# Fitting a helical minibinder to ribosomal protein L35Ae

This site on eukaryotic ribosomal protein L35Ae poses a mixed chemical problem. Its strands display aliphatic and aromatic side chains among arginines, beside a polar loop. A binder must cover the nonpolar patch while satisfying the charges and backbone groups around it.

Target sequence: MATDRLYSKGRVLGYERAMRNQNPNTSLIQVEGVQTTKDAQFYLGKRIAYVYRAKREVNGSKIRVIWGRIARTHGTNGVVKARFRNNLPPKSFGASVRIVSSQGT

Starting binder, 67 residues: SEEEELQRARDLRTILLFVIRSMKEEKGEPLEWEETRRNLKYDGRKGGYPEDMIERVLEEIRKEYFQ

The predicted pose of the binder on its target:
Amino acid sequence: MATDRLYSKGRVLGYERAMRNQNPNTSLIQVEGVQTTKDAQFYLGKRIAYVYRAKREVNGSKIRVIWGRIARTHGTNGVVKARFRNNLPPKSFGASVRIVSSQGT
Amino acid sequence: SEEEELQRARDLRTILLFVIRSMKEEKGEPLEWEETRRNLKYDGRKGGYPEDMIERVLEEIRKEYFQ
Repeated sequence: MATDRLYSKGRVLGYERAMRNQNPNTSLIQVEGVQTTKDAQFYLGKRIAYVYRAKREVNGSKIRVIWGRIARTHGTNGVVKARFRNNLPPKSFGASVRIVSSQGT
Repeated sequence: SEEEELQRARDLRTILLFVIRSMKEEKGEPLEWEETRRNLKYDGRKGGYPEDMIERVLEEIRKEYFQ
């Protein structure tokens, strides 16, 4: 976090649970360096991106992005719920995500 | 509003720069602009960003990082 333009990192923990099954539209994210719900509230509404390497090239690269937004806090240990535009694949569990924090709402 | 659009553009630029970093790790340096541009444009569209915003951000990146 050396500049005012740096992203924050998070780690995918898994899908939210709802009804009888997991809800793959919503993923639980541990925000690095955040250990309390109060500190996690800073991240509400911020955009989030899962950047990963796929097996096949698309448009000259294997690098892909799934975009999302942090919707609400979860629990007591700095975990947040994020809704992604496409469901995160299960291989994303344990992987890093990027939380972008330009100033504003 | 204009403030919201500025923030959306900053968010887009930040992530696309990270994508560029990831592409360099994938393919090595230097990256070719046209190939990179197509990938970044696709990524921006997946984020639901307006085409004119994507093009402005891409031109800023080209000027700053690809000349």

All structures and binding outcomes here were computed, not measured. Each mutant was made from, and compared with, the best design so far, called the incumbent.

## L12F

Binder L12, in helix 1, lay against target W67. With phenylalanine there, predicted affinity decreased. F12 still met W67, but binder K46 lost its hydrogen bond to the target V65 backbone, while N39 gained one to target V58. The larger ring may have disturbed the neighbouring helix.

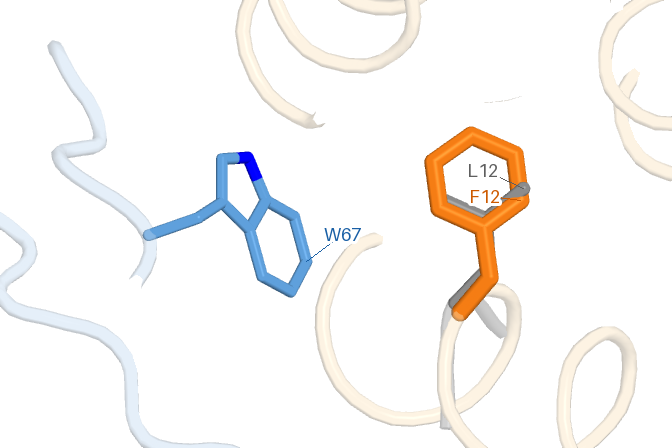
L12F beside target W67, with the old side chain gray, the new one orange and target residues blue. Throughout, dashed lines are the polar contacts of just the one model drawn; the text follows the consensus of the predictions, so the two can differ.

## R8V, L12Y, F18M and K46L

Binder R8 sat near the like-charged target R47, L12 touched W67, F18 covered V51 and R98, and K46 hydrogen-bonded to the V65 backbone. The modelled interface deteriorated sharply, leaving no reliable placement. Leucine cannot make lysine's side-chain bond, but any of the edits could be responsible.

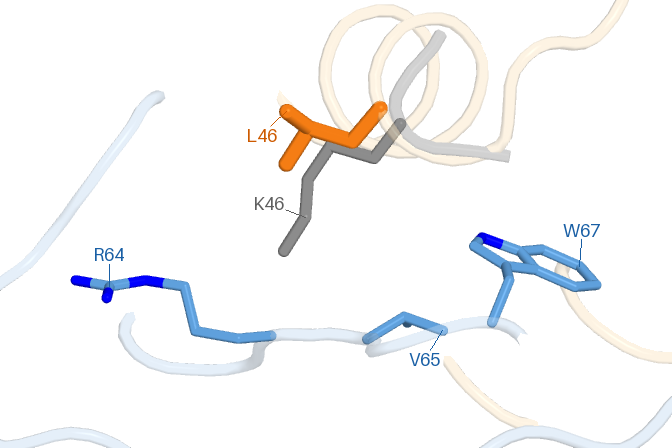
K46L near target R64, V65 and W67, with the mutant laid onto the incumbent's pose.

## T14S and D43N

Binder T14 rested on target Y7. D43, in helix 2, touched target V65 and made a backbone hydrogen bond to W67. Predicted affinity increased greatly, and this mutant became the incumbent.

S14 now touched target L6. N43 kept the old contacts, reached target R64 and hydrogen-bonded to the backbone of I63 and V65. An amide can donate to backbone carbonyls where a carboxylate cannot, a plausible explanation, although neither edit was tested alone.

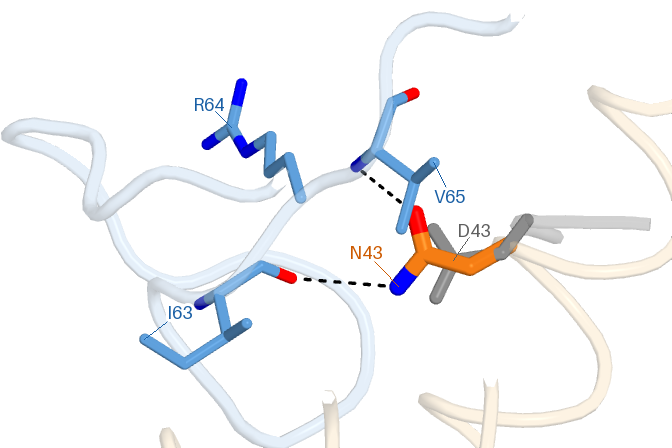
D43N with target I63, R64 and V65.

## E35Y, N39L, K46Q and Y49Q

Binder E35 touched target G60, N39 and K46 hydrogen-bonded to the backbone of I63 and V65 respectively, and Y49 lay against R47 and W67. A large decrease in predicted affinity followed, with no dependable pose. Removing a backbone partner and an aromatic ring together may have cost too much.

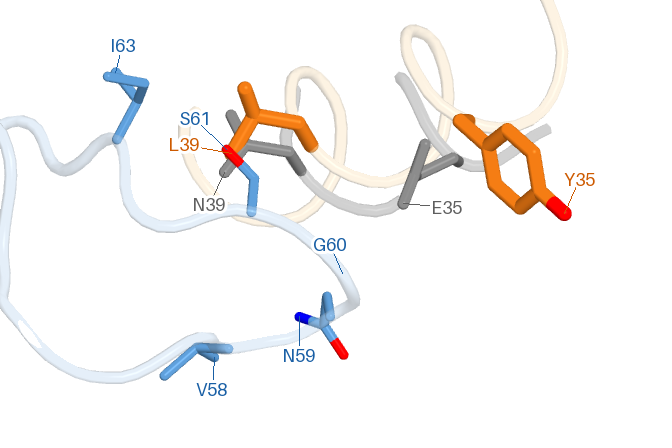
N39L and E35Y near target V58 to S61 and I63.

## E26T

Binder E26, in helix 1, hydrogen-bonded to target S61 and the K62 backbone, despite the nearby negative charge of E57. The modelled interface deteriorated. T26 touched only target R53, probably being too short to make those loop bonds.

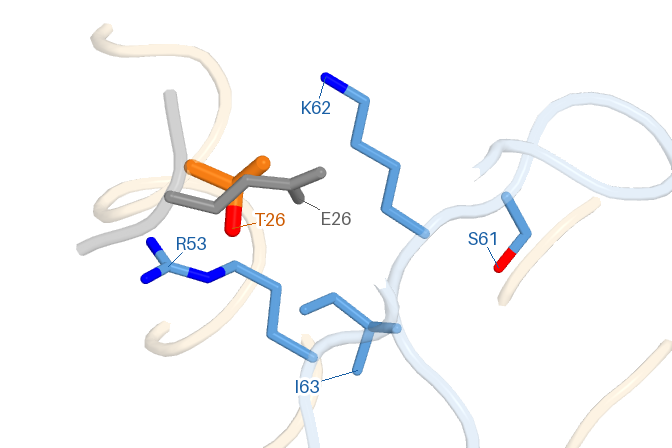
E26T with target R53, S61, K62 and I63.

## R8Q, E35L, Y42I and Y49H

Binder R8 grazed target S102, E35 touched G60, Y42 covered V58 and N59, and Y49 engaged R47 and W67. Predicted affinity decreased steeply. Q8 and L35 made only glancing contacts, I42 lost target V58, and H49 still hydrogen-bonded to R47 but no longer lay against it. Thinner coverage at several places may have added up.

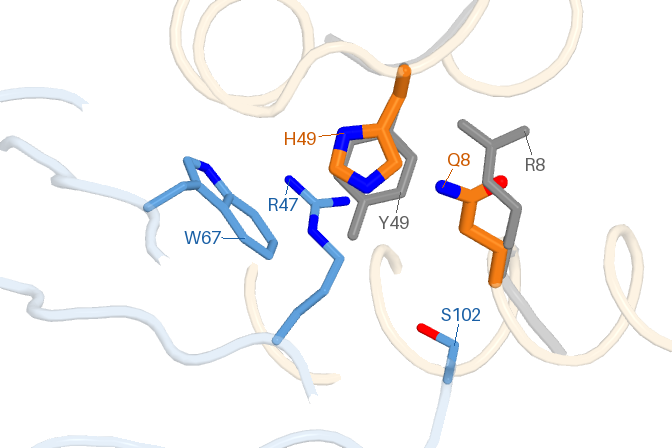
Y49H and R8Q near target R47, W67 and S102.

## R8S, F18Y, S22Q and N39H

Binder R8 skimmed target S102, F18 covered V51 and R98, S22 touched I63, and N39 met S61 and bonded to the I63 backbone. The modelled interface improved, and all four edits were carried forward.

S8 hydrogen-bonded to target R47, while Y18 added contact with Y7 and a hydrogen bond to R98. Q22 stayed on I63, and H39 bonded to the backbone of both V58 and I63. Adding polar partners while keeping nonpolar coverage probably helped, though the credit cannot be divided.

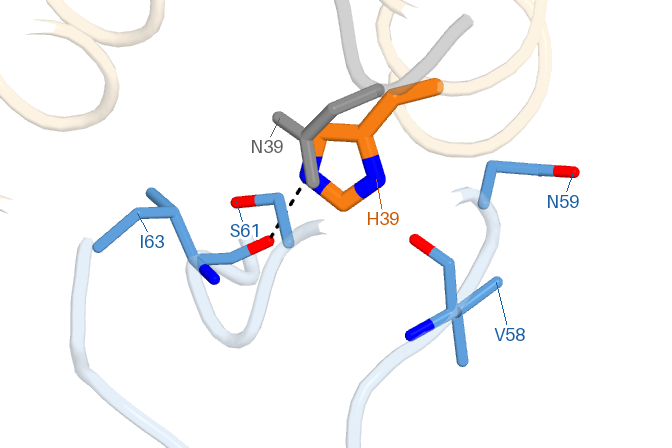
N39H with target V58, N59, S61 and I63.

## I15V, M23S, E25K and Y42F

Binder I15 nestled among target A49, V65, W67 and V100. M23 touched S61 and I63, Y42 touched V58, and E25 had no consistent partner. Predicted affinity decreased. V15 lost target V100, S23 bonded to S61 but left I63, and F42 only brushed N59. Binder E26 exchanged its S61 bond for a salt bridge to R53. The smaller side chains likely left nonpolar surface uncovered.

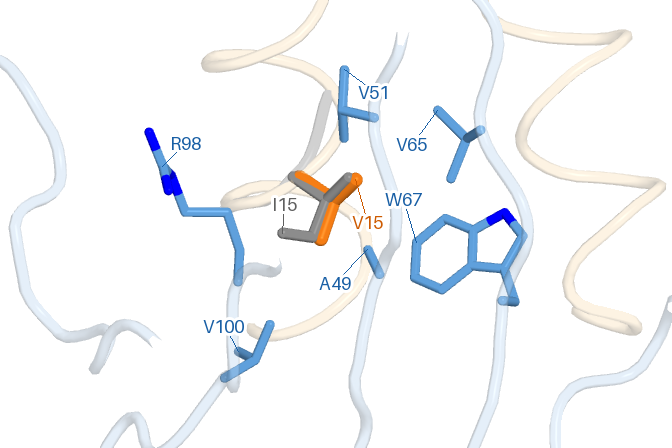
I15V among target A49, V51, V65, W67, R98 and V100.

## I15S and R21E

Binder I15 occupied that same nonpolar patch, whereas R21 made no lasting target contact. Here the modelled interface deteriorated severely. S15 retained only target W67, and binder Y18 lost its bond to R98. A small polar residue on this patch is the likelier culprit, but the accompanying charge reversal may have contributed.

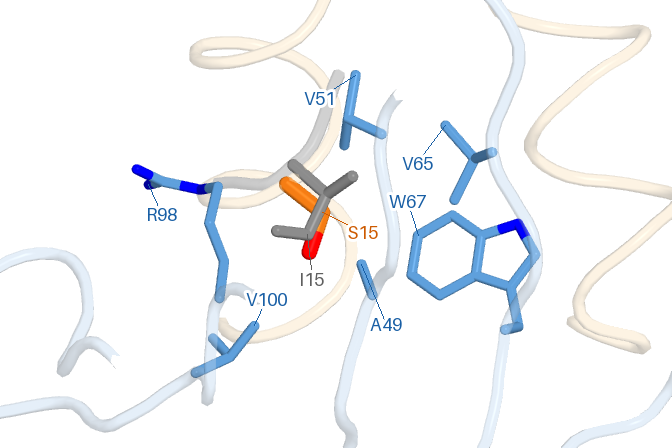
I15S among target A49, V51, V65, W67, R98 and V100.

## Q22N, M23R, E35I and G48R

Binder Q22 and M23 shared target I63, E35 touched N59 and G60, and G48, in a binder loop, grazed R85. The result was a decrease in predicted affinity. N22 kept target I63, R23 left it for backbone bonds to N59 and G60, and I35 made only faint contact. R48 placed a positive charge beside target R85, and binder K46 lost its backbone bond there. Those costs may have outweighed the new bonds.

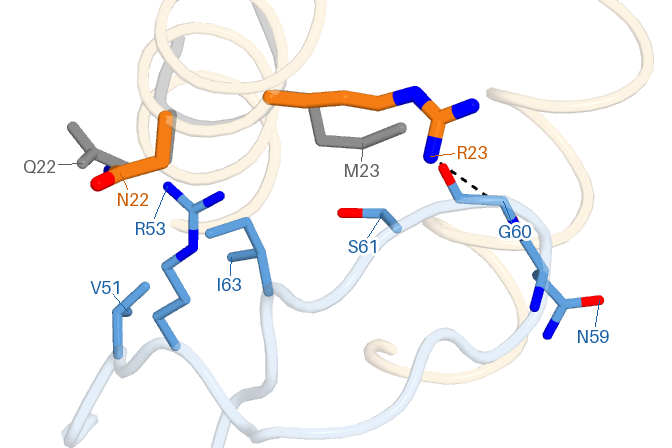
M23R and Q22N near target V51, R53, N59 to S61 and I63.

## E26F and K27D

Binder E26 hydrogen-bonded to target S61 and K62, and K27 to the G60 backbone. Predicted affinity decreased substantially, and the binder shifted. F26 settled against target Y52, R53 and I63, while D27 formed a salt bridge with R53. These contacts apparently could not replace the lost loop bonds.

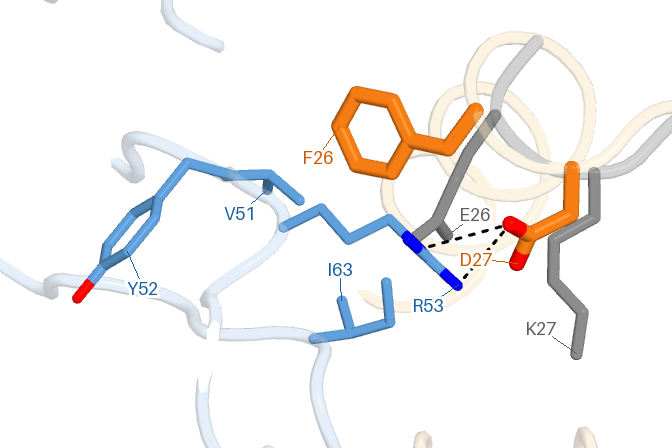
E26F and K27D near target V51, Y52, R53 and I63, with the old binder laid onto the new pose.

## G48W

Binder G48 made only fleeting contact with target R85. With tryptophan in its place, the modelled interface deteriorated. W48 lay against R85, but binder K46 lost its backbone bond to that residue, as in the mutant carrying G48R. Glycine may permit a loop shape that bulky residues disturb.

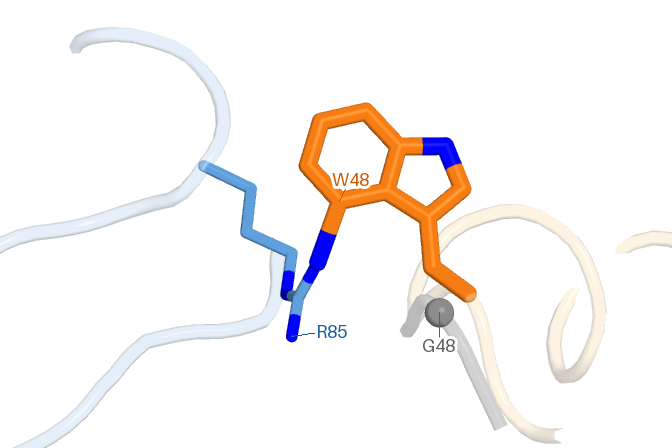
G48W beside target R85.

## L12R and H39Q

Binder L12 touched target W67, and H39 bonded to the backbone of V58 and I63. Predicted affinity decreased drastically, and the binder could not be placed with confidence. A charge at a nonpolar contact, the loss of histidine's bonding geometry, or both could explain this.

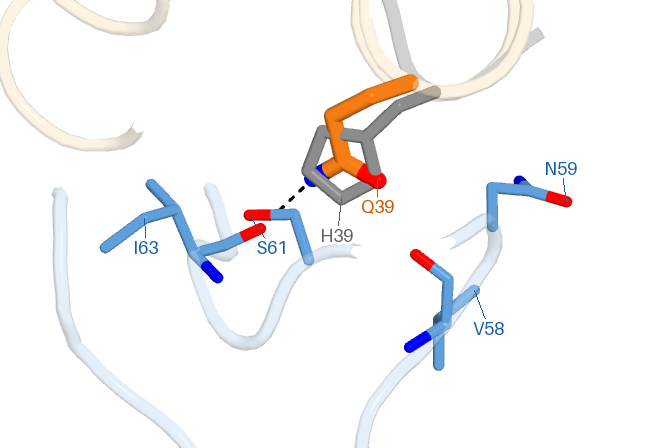
H39Q near target V58, N59, S61 and I63.

## E26Q

Binder E26 held target S61 and the K62 backbone, with the like-charged E57 close by. On neutralizing it, predicted affinity decreased. Q26 touched only target R53, and binder K27 lost its bond to G60. Since glutamine matches glutamate's reach, length alone seems insufficient: the carboxylate probably anchors the loop.

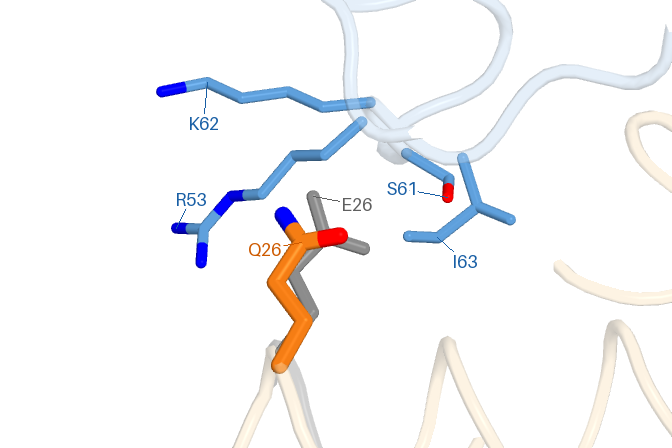
E26Q with target R53, S61, K62 and I63.

## Y49F

Binder Y49, in the loop after helix 2, lay against target R47 and W67 and hydrogen-bonded to R47. The modelled interface improved, making this mutant the incumbent. F49 kept the ring contacts without the hydrogen bond. The hydroxyl thus appeared dispensable, although the contacts do not explain why removing it helped.

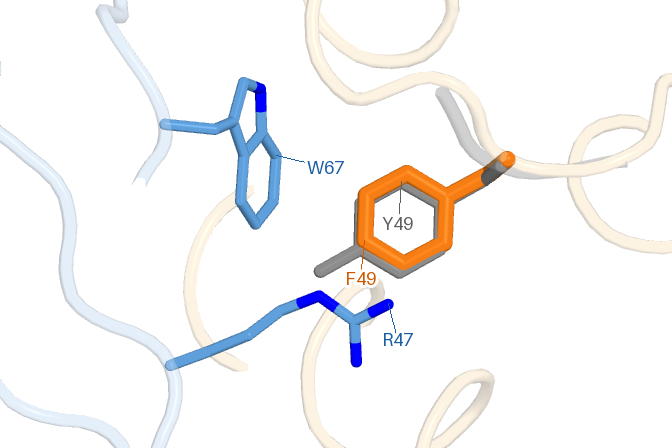
Y49F with target R47 and W67.

## E35T

Binder E35 rested against target N59 and G60. Predicted affinity stayed about the same, and the incumbent was retained. T35 only skimmed those residues, suggesting that this contact contributed little.

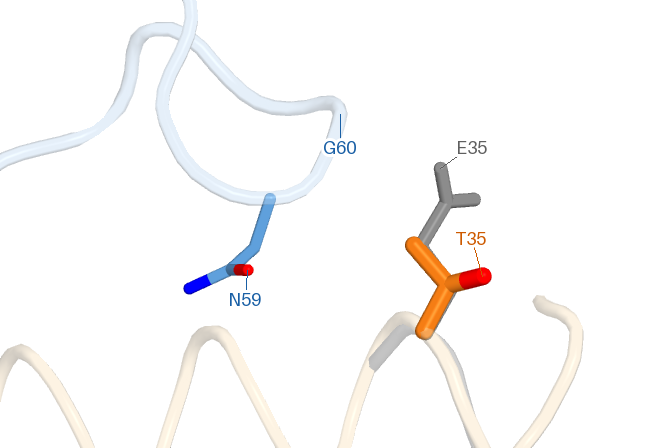
E35T beside target N59 and G60.

## S8D, I15L, E26H and K46R

Binder S8 hydrogen-bonded to target R47, I15 filled the nonpolar patch, E26 held S61 and K62, and K46 bonded to V65 and R85. The modelled interface deteriorated markedly. D8 formed salt bridges with target R47 and R69, and L15 and R46 kept their predecessors' partners. H26, however, touched only target R53. That loss echoes the other replacements of E26, though it was not isolated here.

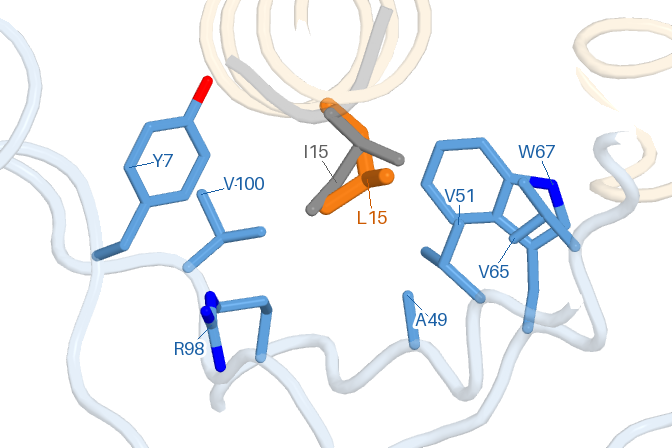
I15L among target Y7, A49, V51, V65, W67, R98 and V100.

## What this target wants from a binder

The best design carried R8S, T14S, F18Y, S22Q, N39H, D43N and Y49F. Its modelled interface was confident and greatly improved over the start.

Final binder: SEEEELQSARDLRSILLYVIRQMKEEKGEPLEWEETRRHLKYNGRKGGFPEDMIERVLEEIRKEYFQ

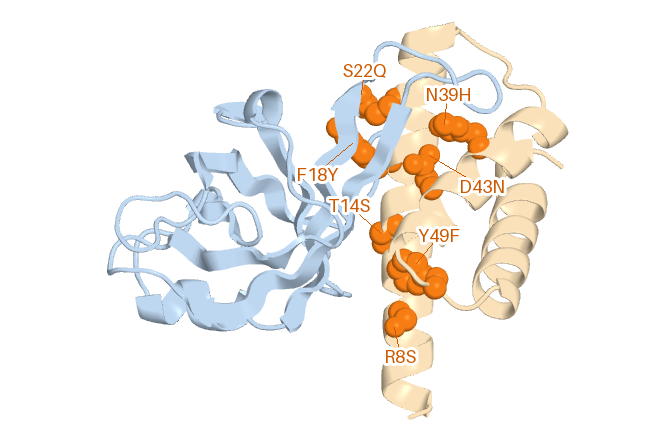
The final complex, with the target pale blue, the binder pale orange and side chains that differ from the start as orange spheres.

The predictions favor nonpolar coverage of the target's strands: binder L12 on W67, I15 among A49, V65, W67 and V100, M23 on I63, and F49 against R47 and W67. At the margins they favor polar partners for the target's arginines, such as binder S8 for R47 and Y18 for R98.

Along the target's loop and adjoining strand, they favor hydrogen bonds to the backbone from binder E26, K27, H39, N43 and K46. Single edits support the choices at binder positions 12, 26, 48 and 49 and suggest some tolerance at 35; the other preferences are inferred from contacts and grouped edits.

The predictions argue against replacing the carboxylate at binder position 26, adding bulk at 12 or 48 and, less certainly, shrinking 15. New salt bridges did not rescue mutants that gave up the loop's hydrogen bonds.